Scientist: This site on a DUF4704 domain-containing protein from Euteleostomi is mostly helical, with greasy side chains lying among charged and polar ones. How does a minibinder cover the former while satisfying the latter?

Target: MILTMQDENIHDVLQLLVALMSEHPASMIPAFDQRNGIRVIYKLLASKSESIWVQALKVLGYFLKHLGHKRKVEIMHTHSLFTLLGERLMLHTNTVTVTTYNTLYEILTEQVCTQVVHKPHPEPDSTVKIQNPMILKVVATLLKNSTPSAELMEVRRLFLSDMIKLFSNSRENRR

Starting binder: SVKEIMAAILEKAKEIEELEDLYEYIEEQMEEIKKQGGEEGEIIVKLLKKKLRLLKIFLGESEEDLDDFFNN

In silico complex, binder last:
């Protein structure tokens, strides 16, 4: 992947923002939300650079994890968050990667991580639960509409394995 | 060198409790680079100023709108 000078600045600032949200969520999450942060995430998800839209997804993961319950519900209904997320990621269906899936998995489970991991994530243990179930629809849509490849097959395998384990862990999904 | 400075900024972000301390740290890094002089230093300072500007926009610390920034 080739980064331009502008892309490098955006990437570095997003990485710094993820670090700030990870270490200081009580102050950083409200500040980000006040300045139309969701619109920033949507704009950056359309980037042609995987490193940028992966960092934007990491910002979203920390944001959703640390929002208050009321505000999270509000955003889900008012902004159609996951519909728009799916539409933006569909711009990249030929580039669905293990890295991107790992980041969507972090959002799904709120097992957020500041590092970008390019290898398959470890299997969820019995304590890991589905926290943002609409991500399941996003992943399923991406897999359905993506061009076949060896990496897509790996992502499909990971997704199916995760669904089996997470559904057995999730009281809501089992009932 | 930009990579080294960004790594230091990321580590500082873990330690700080207030955004102002991080802004001051970044500004101190830029001043140290200015004191050393040279064309490379000038380029690094310009990049750090732009990164600081973007950070303040993202966190609501700037009067600039992000849409205005990207549309210019």
């Amino acid at each position: 992947m080739i980064l331009t000078m502008q892309d490098e600045n955006i990437h570095d600032v997003l990485q710094l923002l993820v670090a700030l949200m990870s270490e200081h969520p009580a102050s950083m999450i409200p500040a980000f939300d006040q300045r139309n942060g969701i619109r920033v995430i949507y704009k950056l998800l359309a980037s042609k650079s995987e490193s940028i839209w992966v960092q934007a997804l990491k910002v979203l993961g920390y944001f959703l994890k640390h929002l208050g319950h009321k505000r999270k519900v509000e955003i889900m209904h008012t902004h159609s968050l996951f519909t728009l997320l799916g539409e933006r990621l569909m711009l990249h269906t030929n580039t669905v990667t293990v890295t991107t899936y790992n980041t969507l998995y972090e959002i799904l489970t709120e097992q957020v991580c500041t590092q970008v991991v390019h290898k398959p994530h470890p299997e969820p243990d019995s304590t890991v639960k589905i926290q943002n179930p609409m991500i399941l629809k996003v992943v399923a849509t991406l897999l359905k509409n993506s061009t076949p490849s060896a990496e897509l097959m790996e992502v499909r395998r990971l997704f199916l394995s995760d669904m089996i384990k997470l559904f057995s862990n999730s009281r809501e999904n089992r009932r | 060198s930009v990579k080294e400075i960004m790594a230091a900024i990321l580590e500082k972000a873990k330690e700080i409790e207030e955004l102002e301390d991080l802004y001051e740290y970044i500004e101190e890094q830029m001043e140290e680079i200015k004191k050393q002089g040279g064309e490379e230093g000038e380029i690094i300072v310009k990049l750090l100023k732009k990164k600081l500007r973007l950070l303040k926009i993202f966190l609501g610390e700037s009067e600039e709108d992000l849409d205005d920034f990207f549309n210019n």

Colleague: We can follow it through mutations in the binder, comparing each variant with the baseline, the best design so far. All structures and outcomes here are computed predictions, untested by experiment.

Scientist: Lys51, in the binder's third helix, hydrogen-bonds to target Asn9, forms a salt bridge with Asp12 and rests on Val13. What about Lys51 to Arg?

Colleague: That is predicted to strengthen binding, and it becomes the baseline. The partners stay the same, but arginine's broad charged group may engage them better.

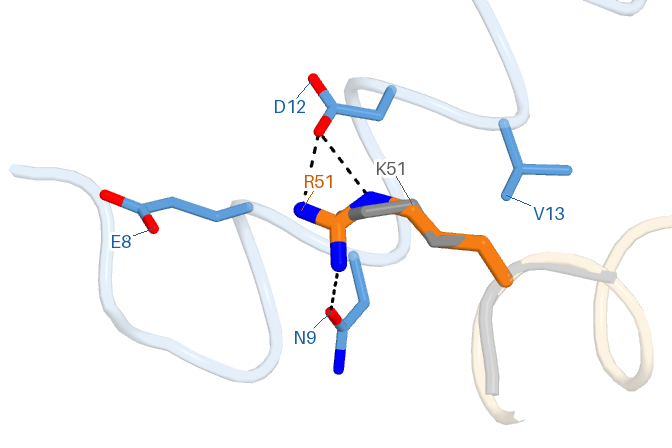
Lys51 to Arg near target Asn9, Asp12 and Val13, with the old side chain gray, the new one orange and target residues blue. Here and below, any dashes link polar atoms that lie close in one sampled model; only those that persist from model to model count as bonds in the text.

Scientist: Leu47, on the same helix, only grazes target Asn9. Leu47 to Arg?

Colleague: The model has it binding more weakly. Arginine finds no lasting partner, though that hardly explains the drop.

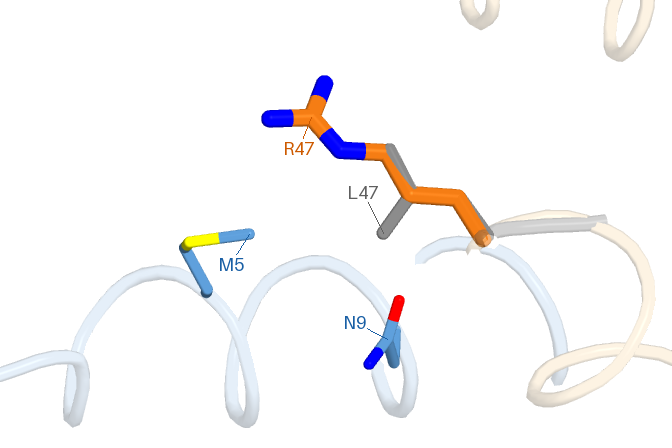
Leu47 to Arg beside target Met5 and Asn9.

Scientist: Ala13, in the first helix, sits against target Leu20, with a backbone hydrogen bond to His24. What does Ala13 to His do?

Colleague: It is predicted to be very harmful. Histidine keeps those contacts and adds target Ala19 and Glu23, but binder Lys14 loses Glu23 and binder Leu22 loses target Leu16. The ring probably crowds a tight spot.

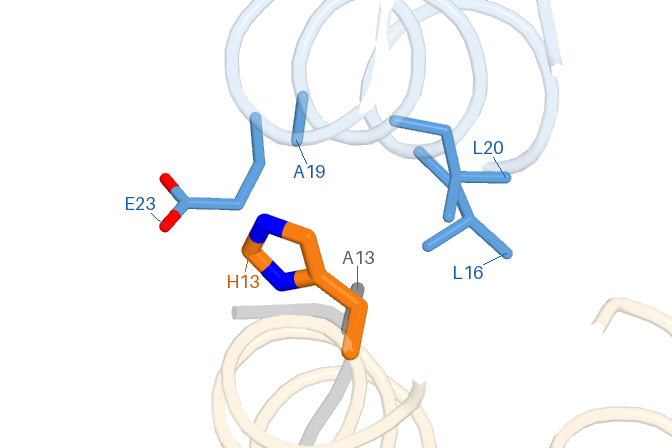
Ala13 to His among target Ala19, Leu20 and Glu23.

Scientist: Suppose Leu10 to Ile, Leu47 to Phe and Phe69 to Met come together. Leu10 lies on target Gln15 and Leu16, while the others brush Asn9 and Gln6, respectively.

Colleague: That variant is less likely to bind, by the model. Ile10 keeps its partners, Phe47 reaches target Met5, and Met69 has no steady contact. Binder Leu59 also leaves target Met28. No single mutation can be blamed.

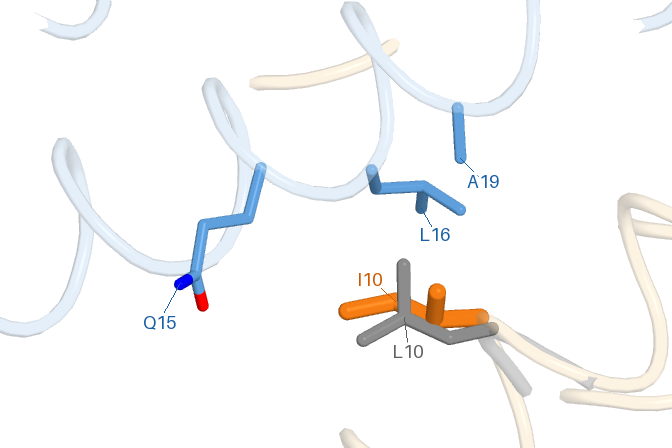
Leu10 to Ile near target Gln15 and Leu16.

Scientist: In the fourth helix, Phe70 leans on target Ile10. And Phe70 to Leu?

Colleague: Predicted binding tightens, so this is carried forward. Leucine touches target Gln6 as well as Ile10. Binder Leu66 meets target Val40 and binder Glu63 pairs with target Arg35, although Arg51 loses its hydrogen bond. Perhaps the smaller side chain lets this helix settle.

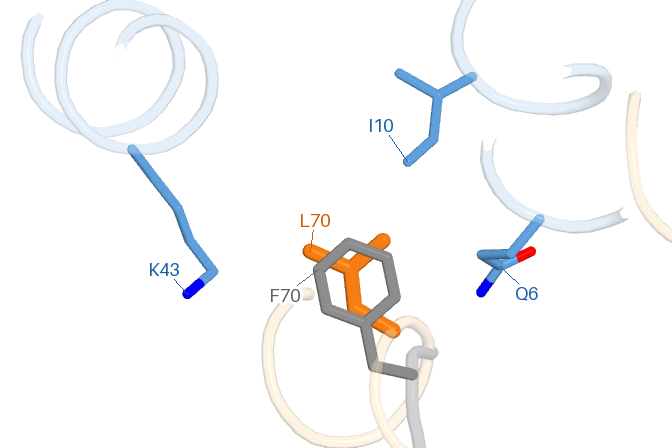
Phe70 to Leu by target Gln6 and Ile10.

Scientist: Glu15, in the first helix, has no steady target contact. Does Glu15 to Arg matter?

Colleague: It is predicted to weaken binding. Arginine has no partner either, and binder Arg51 regains its hydrogen bond, so the contacts leave this unexplained.

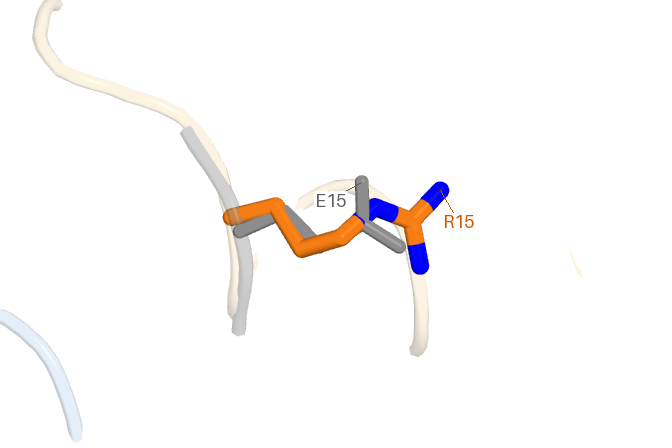
Glu15 to Arg, with no target residue close enough to draw.

Scientist: Phe58, in the third helix, nestles among target Val13, Leu14, Leu17, Val40 and Leu44. How does Phe58 to Ala fare?

Colleague: The prediction is that it is harmful. Alanine reaches only Leu17, presumably leaving that hydrophobic pocket underfilled.

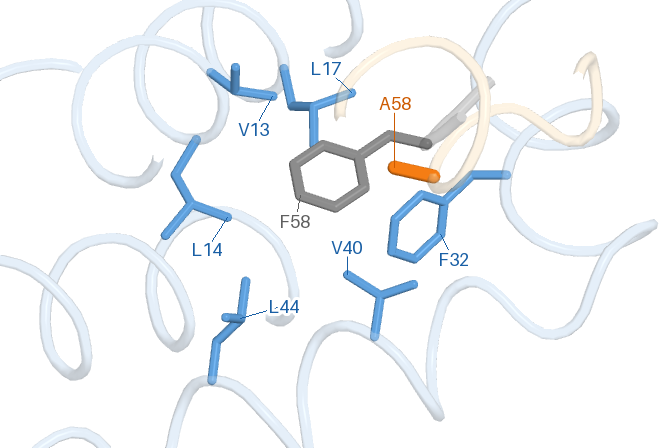
Phe58 to Ala amid target Val13, Leu14, Leu17, Val40 and Leu44.

Scientist: What if Phe58 to Ala, at that pocket, comes with Glu15 to Arg and Glu17 to Asp? Neither glutamate holds on to the target.

Colleague: Predicted binding is about unchanged, and the baseline stays. Ala58 again touches only target Leu17, Arg15 skims target His24, and Asp17, in a loop, has no steady partner. Asp17 might offset the other mutations, but the contacts don't show how.

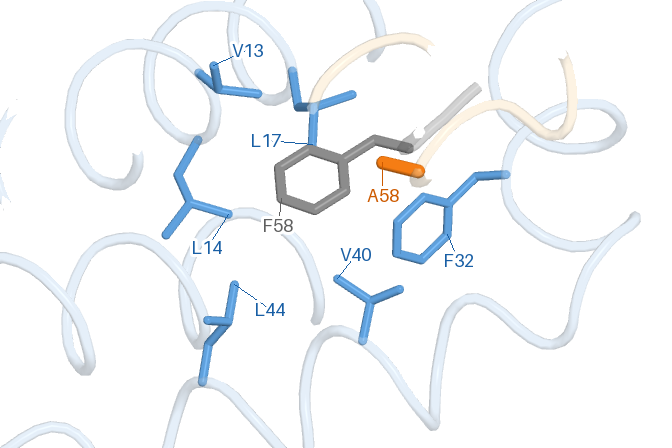
Phe58 to Ala in the combined variant, near target Val13, Leu17 and Leu44.

Scientist: Take Lys3 to Met, Leu47 to Ile and Arg51 to Asp. Lys3 and Arg51 both form salt bridges with target Asp12, and Leu47 just reaches Met5.

Colleague: The variant is predicted to bind far more weakly. Met3 loses contact and Ile47 stays marginal. Asp51 hydrogen-bonds to target Asn9 but puts negative charge beside Asp12. Repulsion replacing the salt bridges is a plausible cause, though no mutation is isolated.

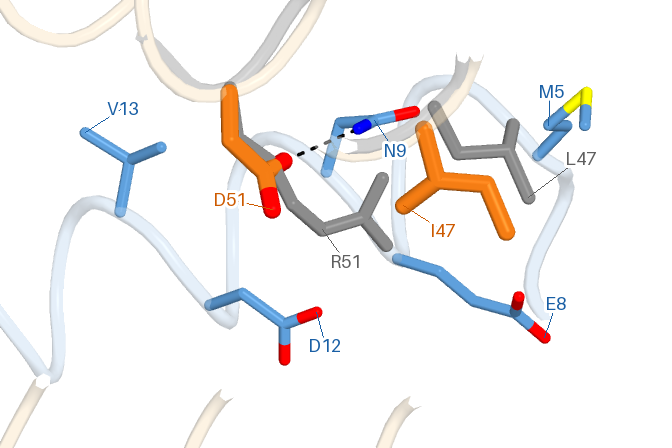
Arg51 to Asp and Leu47 to Ile near target Met5, Asn9 and Asp12.

Scientist: Leu59, late in the third helix, covers target Leu17 and Met28. Leu59 to Pro?

Colleague: By the model, binding becomes much less likely. Proline touches target Arg35 instead, the binder shifts, and its first helix loses contacts with target Asp12, Gln15 and Leu16. Lacking a backbone NH, proline may distort the third helix.

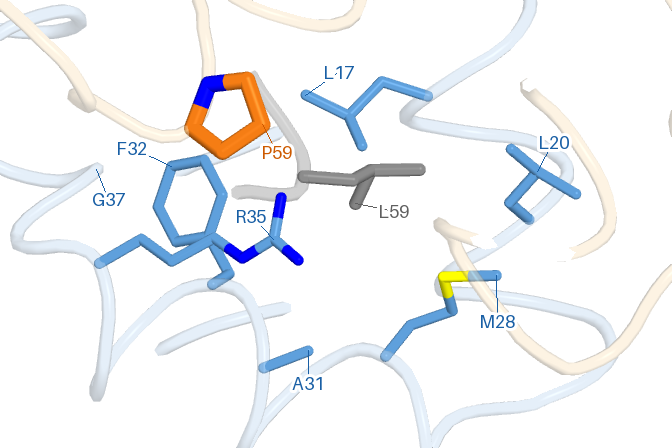
Leu59 to Pro near target Leu17, Met28 and Arg35.

Scientist: Nearby, Leu54 touches target Asn9, Ile10 and Val13. What happens with Leu54 to Val?

Colleague: A large weakening is predicted. Valine keeps only Val13, and binder Glu63 loses its salt bridge. Valine is probably too short here, and its branching suits helices less well.

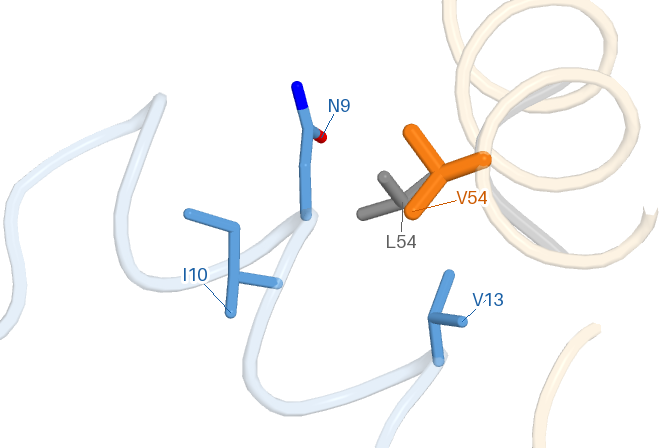
Leu54 to Val facing target Asn9, Ile10 and Val13.

Scientist: Consider Glu17 to Asp, Leu59 to Phe and Phe69 to Trp. Glu17 has no steady partner, Leu59 covers target Leu17 and Met28, and Phe69 makes a backbone hydrogen bond with Gln6.

Colleague: Together they are predicted to be helpful, and all enter the baseline. Asp17 meets target His24 and makes a backbone hydrogen bond with Ser27. Phe59 lies against target Leu17, Ala31 and Phe32, and Trp69 spreads over Gln6, Asn9 and Ile10. The larger rings may bury more surface, but the credit can't be divided.

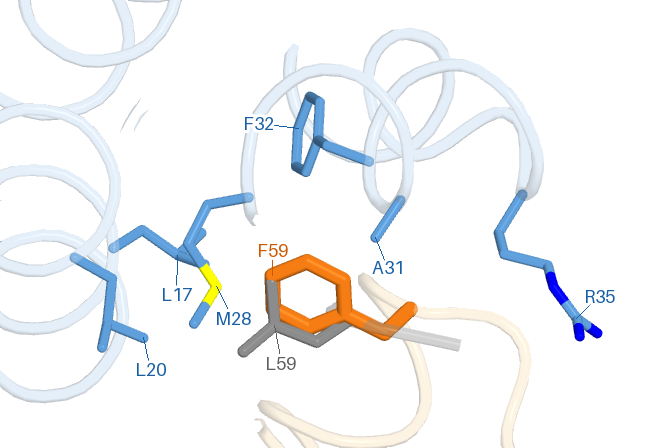
Leu59 to Phe against target Leu17, Ala31 and Phe32.

Scientist: Glu15 now brushes target His24. What does Glu15 to Arg do here?

Colleague: It is predicted to be harmless, with no gain to carry forward. Arginine also merely brushes His24, while contacts elsewhere come and go.

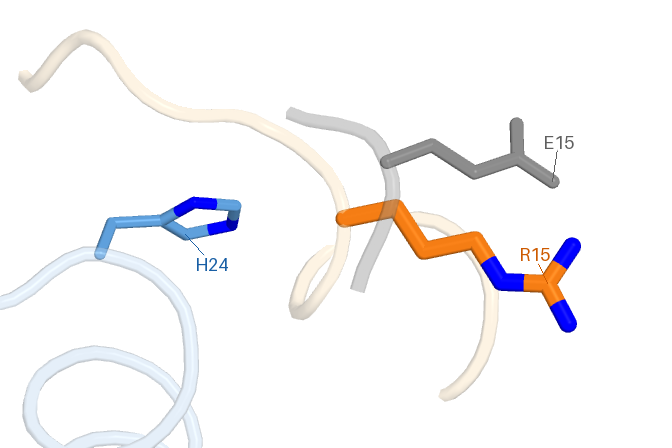
Glu15 to Arg near target His24.

Scientist: Tyr25, in the second helix, makes no lasting target contact. Tyr25 to Phe?

Colleague: Predicted binding holds level, so tyrosine stays. Phenylalanine has no partner either, suggesting the hydroxyl matters little.

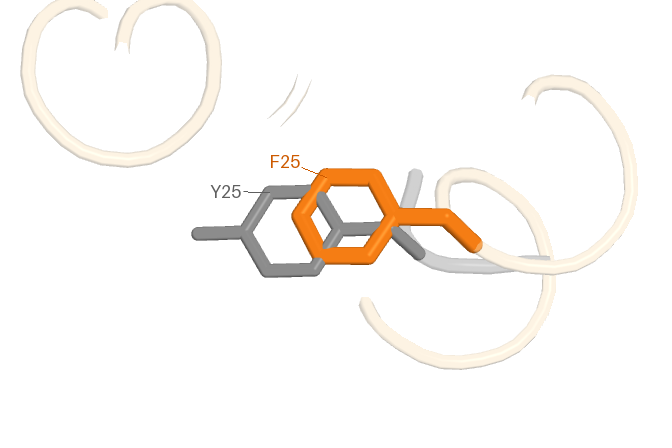
Tyr25 to Phe, with no target residue in drawing range.

Scientist: Gly41, in the third helix, also lacks a target partner. How about Gly41 to Ala?

Colleague: The model finds it about as likely to bind, and the baseline stands. Alanine generally favors helices, but it adds no contact here.

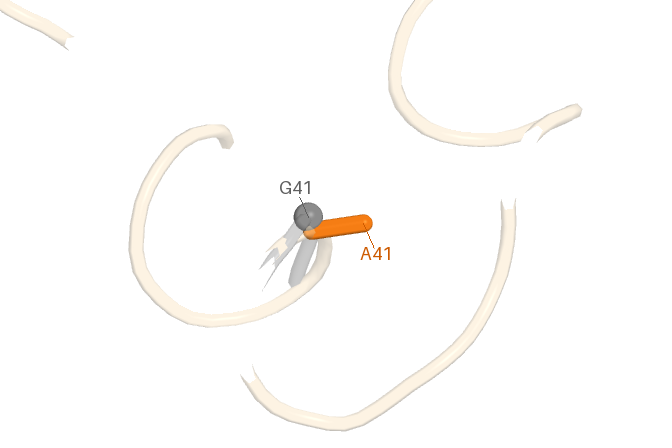
Gly41 to Ala, with no target residue near enough to show.

Scientist: Leu47 grazes target Asn9 in this baseline. What of Leu47 to Arg now?

Colleague: This time it is predicted to be harmless, though it isn't kept. Arginine likewise grazes Asn9, so the earlier penalty seems to depend on the surrounding design.

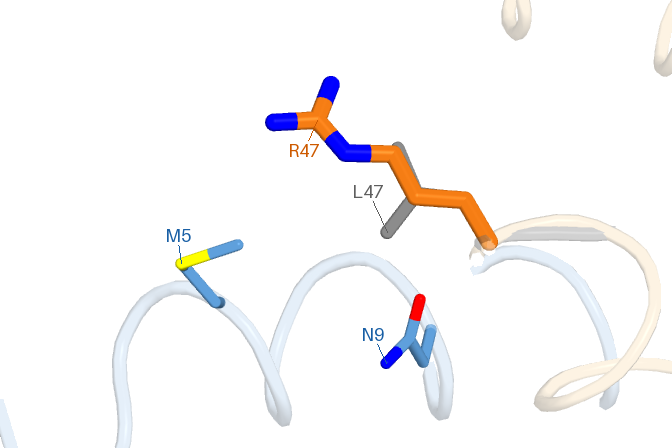
Leu47 to Arg near target Met5 and Asn9.

Scientist: And Glu15 to Arg, Leu47 to Arg and Lys50 to Ala together? The old residues lightly touch target His24, Asn9, and Gln6 with Asn9, respectively.

Colleague: No real change in binding is predicted, and the baseline holds. Arg15 and Ala50 remain marginal. Arg47 gains target Met5 and a salt bridge with Glu8, but binder Asp17 loses His24 and Ser27. These effects may cancel.

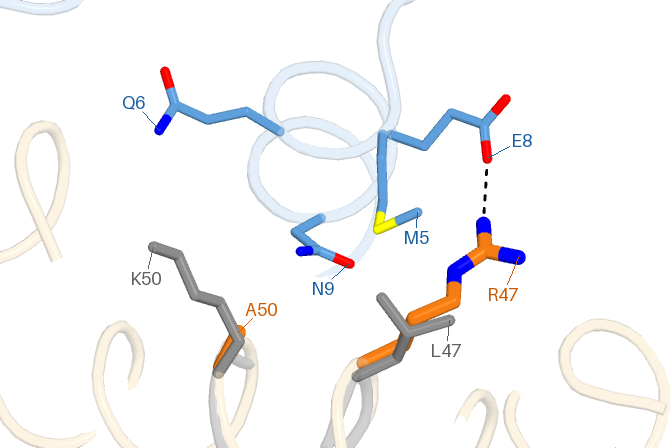
Leu47 to Arg and Lys50 to Ala near target Met5, Glu8 and Asn9.

Scientist: What about Lys3 to Tyr, Lys50 to Ala and Leu55 to Ser? Lys3 now has no steady partner, Lys50 skims target Gln6 and Asn9, and Leu55 rests on Val13 and Leu16.

Colleague: That is predicted to be severely harmful. The model cannot place the binder reliably, so new contacts are unknown. A small polar serine facing hydrophobic residues is my suspect, but it isn't isolated.

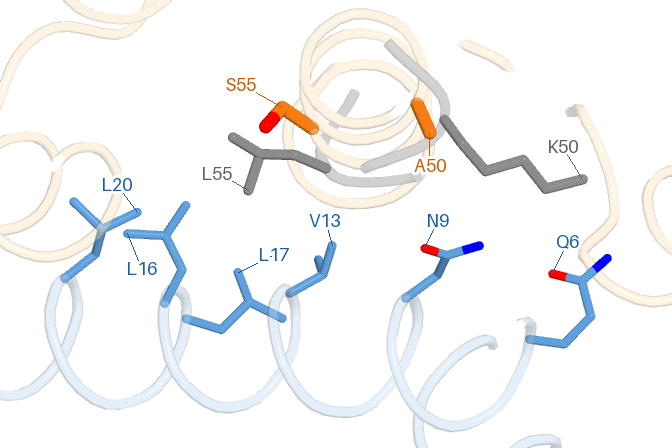
Leu55 to Ser and Lys50 to Ala, laid onto the baseline's pose, near target Asn9, Val13 and Leu16.

Scientist: Which design comes out best overall?

Colleague: The one carrying Glu17 to Asp, Lys51 to Arg, Leu59 to Phe, Phe69 to Trp and Phe70 to Leu. It is predicted to bind much more tightly than the start, with a confidently modelled interface.

Final binder: SVKEIMAAILEKAKEIDELEDLYEYIEEQMEEIKKQGGEEGEIIVKLLKKRLRLLKIFFGESEEDLDDWLNN

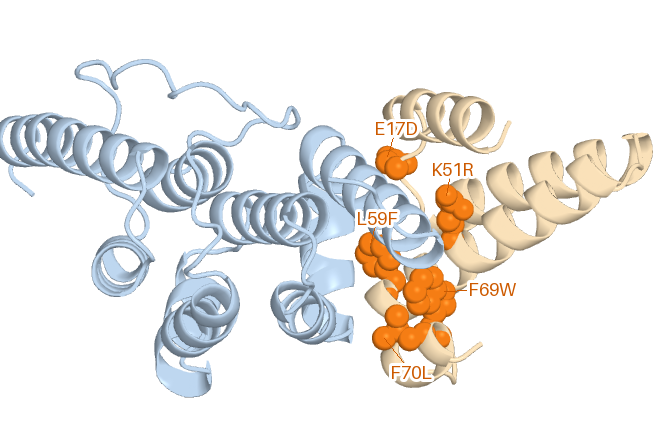
The final complex, with the target pale blue, the binder pale orange and side chains that differ from the start as orange spheres.

Scientist: So what does this target want from a binder?

Colleague: The predictions favor a hydrophobic third helix, with binder Leu54, Leu55, Phe58 and Phe59 covering the surface around target Ile10, Val13, Leu16, Leu17 and Phe32. Beside it, they favor arginine at binder position 51, facing target Asn9 and Asp12. Binder position 13 seems best kept small, where the backbone meets target His24. Leucine is preferred to phenylalanine at 70, though its own contacts don't persist in the final design. Asp17, Phe59 and Trp69 are supported only as a group.

They argue against shortening binder Leu54, proline at 59 and bulk at 13. With less certainty, they also discourage shrinking Phe58, a polar residue at 55 and negative charge next to target Asp12. The substitutions at binder positions 15, 25, 41 and 47 offer no predicted gain.